Supplementary Note: Sequence changes in a nanobody against a receiver domain-containing protein

The site considered here poses a mixed chemical problem. It is built mostly from helices, and within a small area it presents a tyrosine flanked by small alanine and serine side chains, an exposed methionine, a pair of acidic residues and a histidine next to a short loop. A binder must therefore bury nonpolar surface while also satisfying charged and polar groups close by. The target is a cyclic-phosphate processing receiver domain-containing protein from a marine sediment metagenome; the sequence used may be one domain of a longer protein. The binder is a nanobody of 120 residues, numbered sequentially. All structures and outcomes in this note were computed, not measured: they are what a structure prediction model leads one to expect, and real binding may differ.

Target sequence: MLKIYLDDIRTPPDSSWLVVRSVEDFKERILSASVPISALSFDHDLGDKVPDGYDATKWFVEYAMDNEEIAQNLKIVIAHSDNTPGRENIAAYFESARAHSVFNDDLIIERSPAMLNNRASK

Starting nanobody sequence: DVQLVESGGGLVQPGGSLRLSCAASGDVFIIVFSGWYRQAPGKQRELVATILPSGSTKYADSVKGRFTISRDNAKNTVYLQMNSLRPEDTAVYYCNAVIEGPDYRLRDYWGQGTLVTVSS

Folding the sequences together gives this model.
Amino acid sequence: MLKIYLDDIRTPPDSSWLVVRSVEDFKERILSASVPISALSFDHDLGDKVPDGYDATKWFVEYAMDNEEIAQNLKIVIAHSDNTPGRENIAAYFESARAHSVFNDDLIIERSPAMLNNRASK
Amino acid sequence: DVQLVESGGGLVQPGGSLRLSCAASGDVFIIVFSGWYRQAPGKQRELVATILPSGSTKYADSVKGRFTISRDNAKNTVYLQMNSLRPEDTAVYYCNAVIEGPDYRLRDYWGQGTLVTVSS
């Protein structure tokens, strides 16, 4: 099972996550995955004048809509951005997609800003 | 604000067809998810069909091959073509739209519903 962490700067909470640093890399890893993807974690801000985590979210939902196996394998999405409006947009987009049966009803969607995870590790 | 208005419901015999329309009016910015739900008396509301801006669609198994969802982005209108209607299709049909505002916030809107009765 593959877990993908999209962030241009941060490292993930543990080594079980595959890190991608851009929307382009995110797409490439999703499209080339040879094992099921069970978890995604999104930052919003990925650099100046480049696609952001909300762009990645919209792309992934479209891809999952056309690829039912991808949609069914996903178990959890985490919006880990410290950008509060960006985090909410990502999470709300997945919540809307779940309500419209793009994903299983049991898909877990979490709002877990990275700075709060730092506090939890202490 | 945004208002969704359904039309096209009515009484039809089994095997007949109806076309439902859902027009969005008001401060419509970007419609992200559009769909049709239905609720028969005493039952929970259920998804019938969903359409994304790209034109990708998803249908409930009970309506696959008989119903077609489509959208006209220029008119902010979503359609449900219902063919080969059966008595079990009898329900109030509600349109739903998730709309992204200029502030990027997503808001969920529902129509008042239109009654479809399939009866011999």

In the starting model, the binder's Phe33 (CDR1) lay against target residues Val61, Tyr93, Ser96, Ala97 and His100. CDR2 covered Glu62, Met65, Asp66 and Ser101, and CDR3 reached Tyr54, Ala92, Tyr93, Ser96 and His100. Below, "the working design" is the best design so far, with which each variant was compared.

1. Phe33Tyr + Ser56Ala. In the starting design, Phe33 filled the nonpolar patch described above, while Ser56 in CDR2 touched Met65 and hydrogen-bonded to Asp66. For the Phe33Tyr + Ser56Ala variant, binding would be expected to be far weaker than that of the working design, which was left unchanged. Neither new side chain was placed reliably, so there were no contacts to interpret. The tyrosine hydroxyl may have suited a largely nonpolar patch poorly, but the two mutations were not separated.

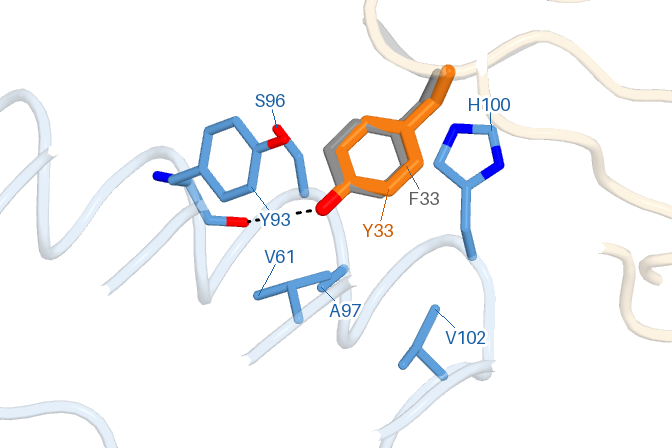
Close-up of Phe33Tyr, with the old side chain in gray, the new one in orange and target residues, including Val61, Tyr93 and His100, in blue. Each close-up shows one of several predicted models, with close polar atoms joined by dashes; the text goes by what most predictions agree on, which may be fewer bonds.

2. Val32Ala + Arg105Ser. Val32 in CDR1 lay against the target's Tyr93, and Arg105 in CDR3 only grazed Asn89. The consequence of Val32Ala + Arg105Ser for predicted complex formation was a gain, and both mutations were carried forward. Ala32 kept only a marginal contact with Tyr93, and Ser105 still grazed Asn89. The contacts listed therefore do not explain the improvement, nor do they show which mutation was responsible.

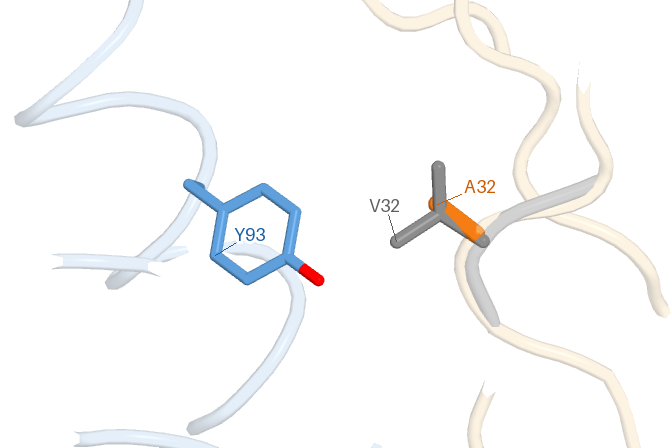
Close-up of Val32Ala beside the target's Tyr93.

3. Ser54Asn. Ser54 in CDR2 hydrogen-bonded to the target's Glu62 through both its backbone and its side chain. Ser54Asn left the predicted hold of the binder on the target about as it was, and the working design kept serine. Asn54 lay against Glu62 without either hydrogen bond. Asparagine is also polar and uncharged, which may be why the acidic neighbor tolerated it.

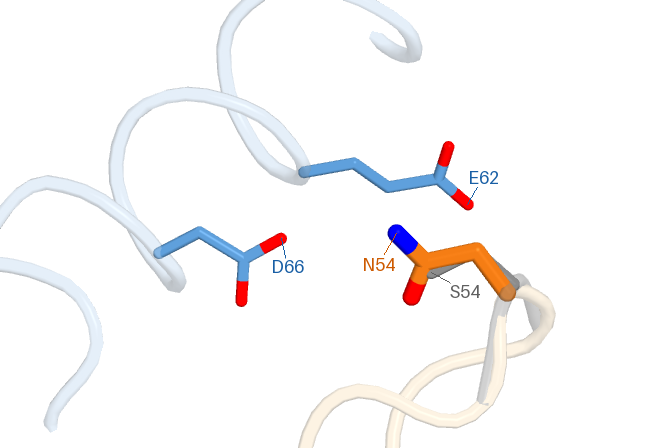
Close-up of Ser54Asn, with the target's Glu62 and Asp66.

4. Thr50Tyr + Ser54His. Thr50 in CDR2 touched Met65 and His100, and Ser54 made the same paired hydrogen bonds to Glu62. For the Thr50Tyr + Ser54His variant, binding would be expected to be about on par with that of the working design, and neither mutation was kept. Tyr50 stacked its contacts on His100, adding a hydrogen bond but giving up Met65. His54 kept the backbone hydrogen bond to Glu62 and lay against that residue. Elsewhere, the binder's Tyr37 gained contact with His100 while Phe33 lost it. These exchanges may have roughly offset one another.

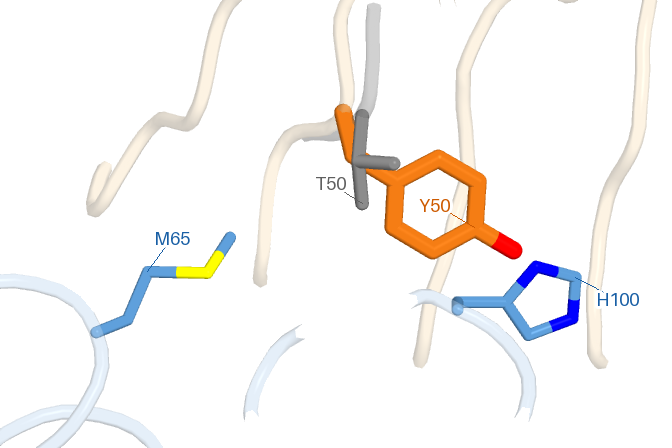
Close-up of Thr50Tyr, with the target's Met65 and His100.

5. Phe33Met + Lys58Asp. Phe33 occupied its usual patch, and the binder's Lys58, in CDR2, touched Met65 and hydrogen-bonded to the backbone of Ser101. The consequence of Phe33Met + Lys58Asp for predicted complex formation was a large loss, so the working design stood. Met33 kept every contact of the phenylalanine except Val61. Asp58 still touched Met65 but lost the hydrogen bond to Ser101. Replacing a positive charge with a negative one near the acidic Glu62 and Asp66 is a plausible cause, although the paired change leaves this unproven.

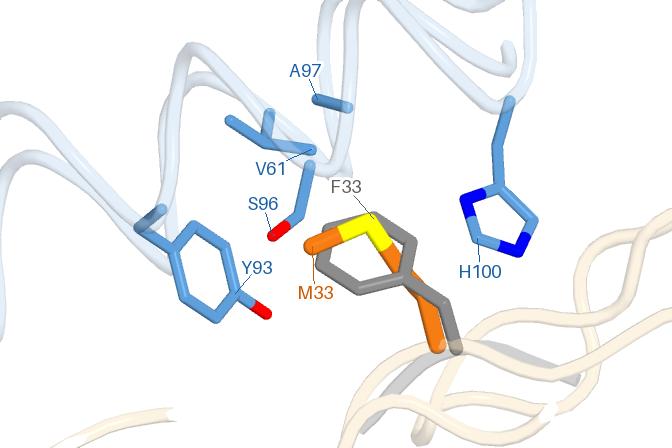
Close-up of Phe33Met, with the target's Val61, Tyr93, Ser96, Ala97 and His100.

6. Phe33Tyr + Leu52Phe. Phe33 was again in its nonpolar patch, and Leu52 in CDR2 lay against Glu62 and Met65. Phe33Tyr + Leu52Phe left the predicted hold of the binder on the target far looser than in the working design, and neither mutation was adopted. As in the first variant, the model gave no trustworthy placement for the new side chains. Added polarity at position 33 would fit both results, but each time a second mutation was present, and here the bulkier Phe52 could equally have contributed.

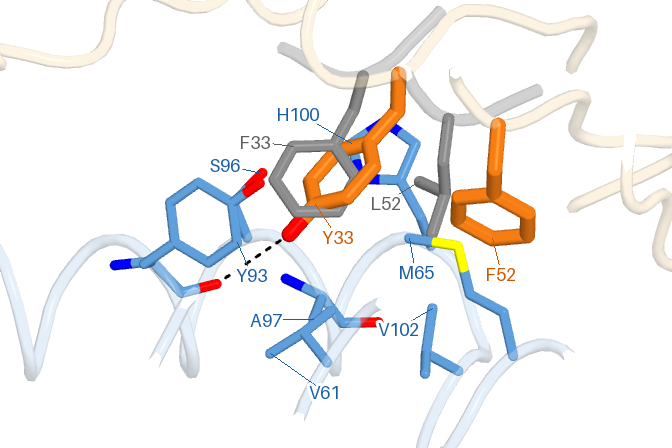
Close-up of Phe33Tyr and Leu52Phe, with target residues including Val61, Met65, Tyr93 and His100.

7. Val28Ile + Pro53Ala. Val28 in CDR1 had no steady contact with the target, and Pro53 in CDR2 brushed Glu62. For the Val28Ile + Pro53Ala variant, binding would be expected to be stronger than that of the working design, and both mutations were carried forward. Neither new side chain made a steady contact. Around them, the hydrogen bond of Ser56 moved from Asp66 to Glu62, while Thr50 lost Met65 and Leu52 lost Glu62. With contacts both gained and lost, the cause of the improvement remains unclear, as does the share of each mutation.

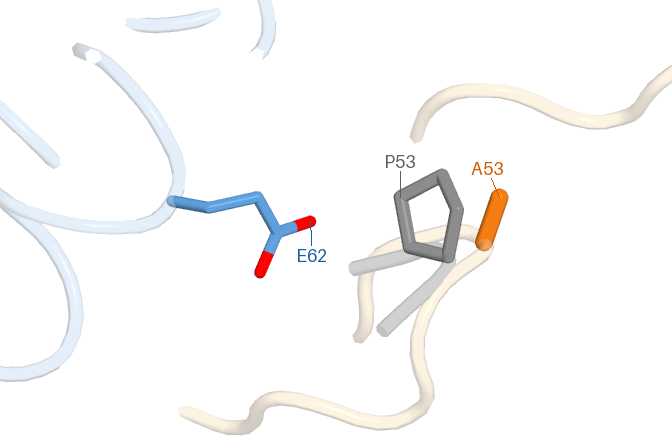
Close-up of Pro53Ala beside the target's Glu62.

8. Asn96Tyr + Tyr104Ile. Asn96 in CDR3 hydrogen-bonded to His100, and Tyr104, also in CDR3, lay against the target's Tyr54 and Asn89. The consequence of Asn96Tyr + Tyr104Ile for predicted complex formation was a loss, and the working design was retained. Tyr96 touched His100 but no longer hydrogen-bonded to it, and Ile104 merely grazed Asn89. Phe33 also lost Ser96 and His100, though Tyr37 gained a hydrogen bond to His100. Losing the polar link from position 96 may have contributed, but the variant does not isolate it.

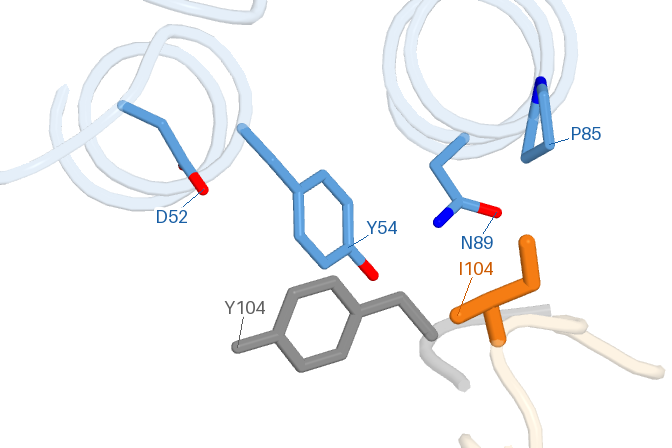
Close-up of Tyr104Ile, with the target's Asp52, Tyr54, Pro85 and Asn89.

9. Phe33Leu + Tyr104Val. Phe33 filled the patch from Val61 to His100, and Tyr104 lay against Tyr54 and Asn89. Phe33Leu + Tyr104Val left the predicted hold of the binder on the target about as it was, and the working design did not change. Leu33 kept Tyr93, Ser96, Ala97 and His100 but not Val61. Val104 lost its packing on Tyr54 and hydrogen-bonded to Asn89 through its backbone. Leucine is nonpolar like phenylalanine, which may be why the patch accepted it.

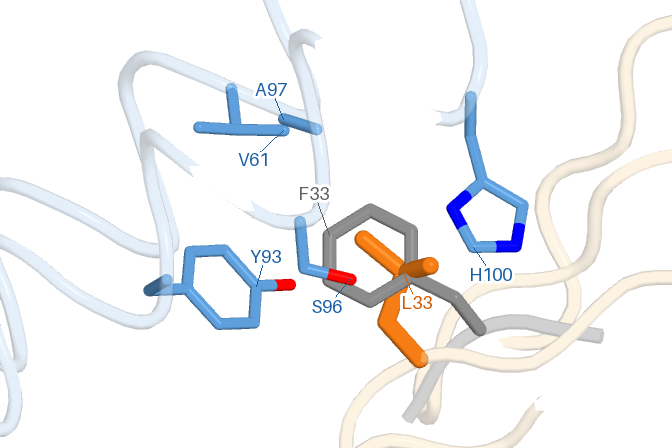
Close-up of Phe33Leu, with the target's Val61, Tyr93, Ser96, Ala97 and His100.

10. Ser56Gly. In the working design, Ser56 hydrogen-bonded to Glu62 and touched Met65. For the Ser56Gly variant, binding would be expected to be weaker than that of the working design, which kept its serine. Gly56 only grazed Met65 and made no hydrogen bond to Glu62. Because this mutation was made alone, the loss can be assigned to it, and the missing hydroxyl is a reasonable explanation.

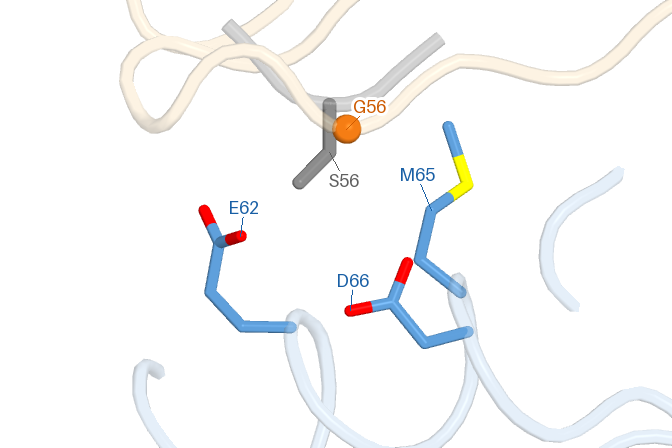
Close-up of Ser56Gly, with the target's Glu62, Met65 and Asp66.

11. Thr50His + Lys58Val. Thr50 touched His100, and the binder's Lys58 lay against Met65, Ser101 and Val102. The consequence of Thr50His + Lys58Val for predicted complex formation was a large loss, and neither mutation was kept. Neither replacement was positioned with any certainty. Valine removes the positive charge at position 58, as aspartate had done, which may account for part of the effect; the contribution of His50 is unknown.

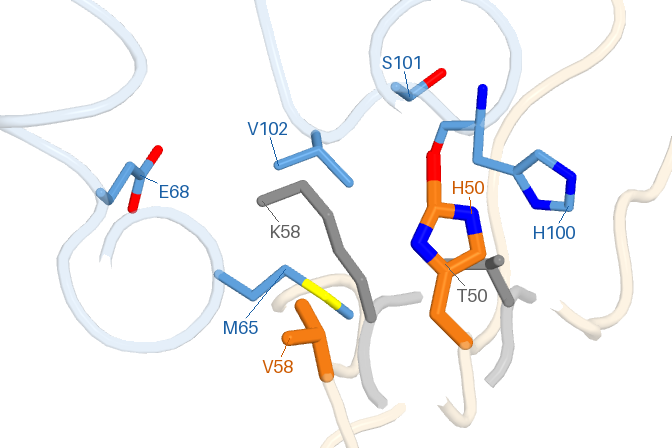
Close-up of Lys58Val and Thr50His, with the target's Met65, Glu68, His100, Ser101 and Val102.

12. Asn96Asp. Asn96 hydrogen-bonded to the target's His100. Asn96Asp left the predicted hold of the binder on the target tighter than in the working design, and the mutation was carried forward. Asp96 retained the hydrogen bond and also lay against His100, while the binder's Lys58 regained its hydrogen bond to the backbone of Ser101. Aspartate brings a negative charge to a histidine that can carry a positive one, a likely though unproven source of the gain.

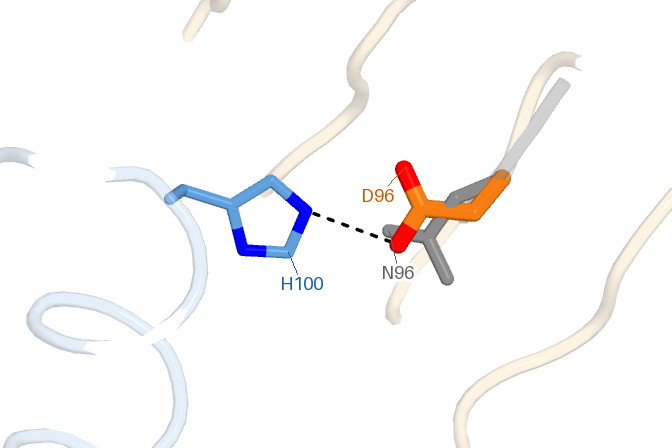
Close-up of Asn96Asp beside the target's His100.

13. Ser34Ile. Ser34 in CDR1 only grazed His100. For the Ser34Ile variant, binding would be expected to be far weaker than that of the working design, so serine stayed. Ile34 grazed His100 just as the serine had. Thr50 lost its hydrogen bond to the backbone of His100 and Tyr104 lost Asn89, whereas Tyr37, Leu52 and Ser56 gained contacts. The contacts alone do not account for so large a drop; the greater bulk of isoleucine may be to blame.

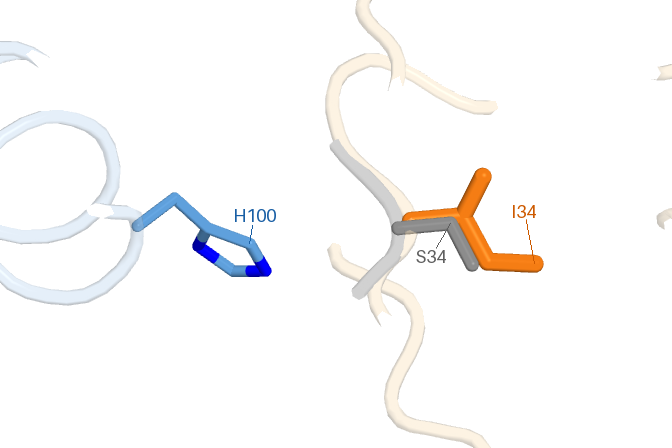
Close-up of Ser34Ile beside the target's His100.

14. Ser54Asn. This mutation was tried again, now in the improved background, where the Ser54 side chain hydrogen-bonded to Glu62. The consequence of Ser54Asn for predicted complex formation was essentially no difference, and serine was retained. Asn54 again lay against Glu62 without the hydrogen bond. Ser56 switched its hydrogen bond from Glu62 to Asp66, and Thr50 and Leu52 gained contacts, which may have compensated.

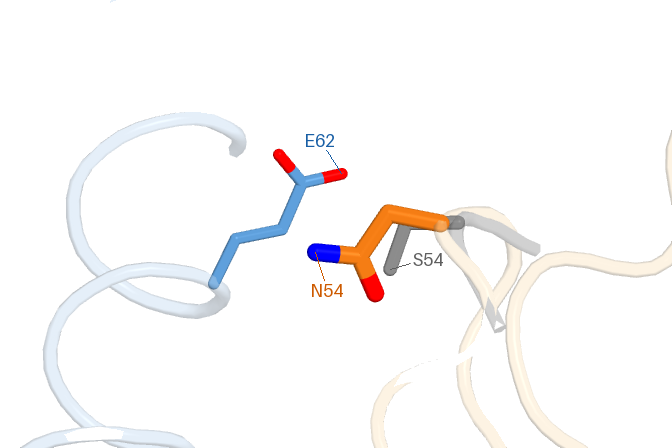
Close-up of Ser54Asn beside the target's Glu62.

15. Thr57Val. Thr57 in CDR2 grazed Met65. Thr57Val left the predicted hold of the binder on the target about as it was, and the mutation was not adopted. Val57 made the same marginal contact. The two side chains are similar in size, and the hydroxyl that was lost had no recorded partner on the target.

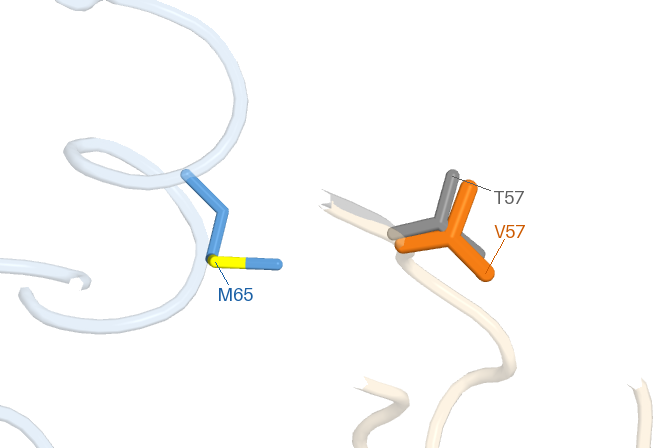
Close-up of Thr57Val beside the target's Met65.

16. Lys58Tyr. The binder's Lys58 touched Met65 and hydrogen-bonded to the backbone of Ser101. For the Lys58Tyr variant, binding would be expected to be far weaker than that of the working design, which kept lysine. Tyr58 still covered Met65 and Ser101, but the hydrogen bond was gone. As the only mutation made, it shows that contact area did not substitute for lysine in the model; the lost positive charge near acidic residues is the probable reason.

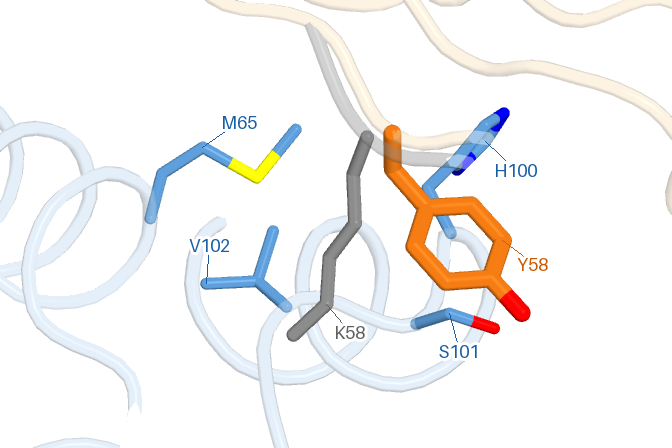
Close-up of Lys58Tyr, with the target's Met65, His100, Ser101 and Val102.

17. Ser34Met. Ser34 again made only slight contact with His100. The consequence of Ser34Met for predicted complex formation was a large loss, and the working design remained as it was. Met34 had no steady contact with the target, although Tyr37, Leu47 and Leu52 each gained one. As with isoleucine, the contacts do not explain the result, but a longer side chain may be too large for this position.

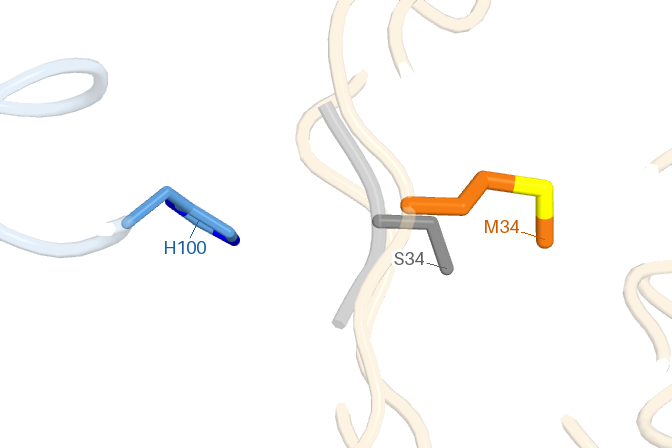
Close-up of Ser34Met beside the target's His100.

The best design overall was therefore the one reached with Asn96Asp, which also carried Val28Ile, Val32Ala, Pro53Ala and Arg105Ser. Its predicted binding was far stronger than that of the starting design.

Final nanobody sequence: DVQLVESGGGLVQPGGSLRLSCAASGDIFIIAFSGWYRQAPGKQRELVATILASGSTKYADSVKGRFTISRDNAKNTVYLQMNSLRPEDTAVYYCDAVIEGPDYSLRDYWGQGTLVTVSS

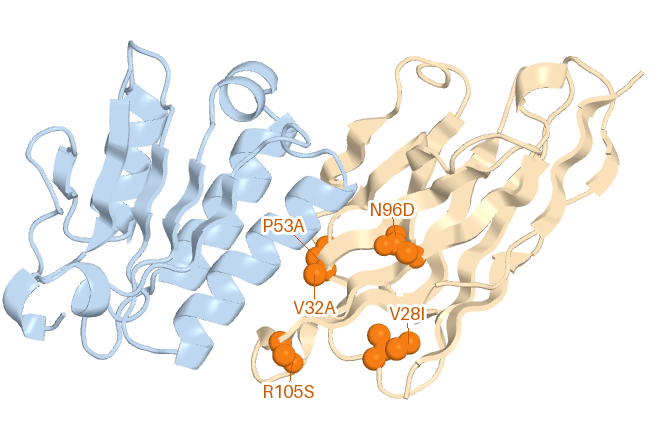
The whole final complex, with the target in pale blue, the binder in pale orange and the side chains that differ from the start shown as orange spheres.

What this target wants from a binder, as far as the predictions go, is a nonpolar center with well-placed polar groups around it. At position 33 they favor a nonpolar side chain against Tyr93, Ser96, Ala97 and His100: phenylalanine was kept and leucine was tolerated alongside another change, while tyrosine appeared only in pairs that fared badly. At position 58 they favor lysine, since aspartate, valine and tyrosine all accompanied large losses, and tyrosine did so alone. Position 56 calls for a serine able to hydrogen-bond to Glu62 or Asp66, and position 96 for an aspartate facing His100. Position 34 should stay small, even though it scarcely touches the target.

Positions 54 and 57 appear more forgiving of substitutes similar in size. The gains that came with changes at 28, 32, 53 and 105 were seen only in pairs and are not explained by contacts, so they are weaker guides. Glu100, which in the final model pairs with the target's Lys58 and hydrogen-bonds to its Tyr54, and Leu106, which covers Ala92 and Tyr93, were never varied; keeping them is prudent but untested. The predictions advise most clearly against removing the lysine at 58, enlarging residue 34 or stripping the side chain from 56.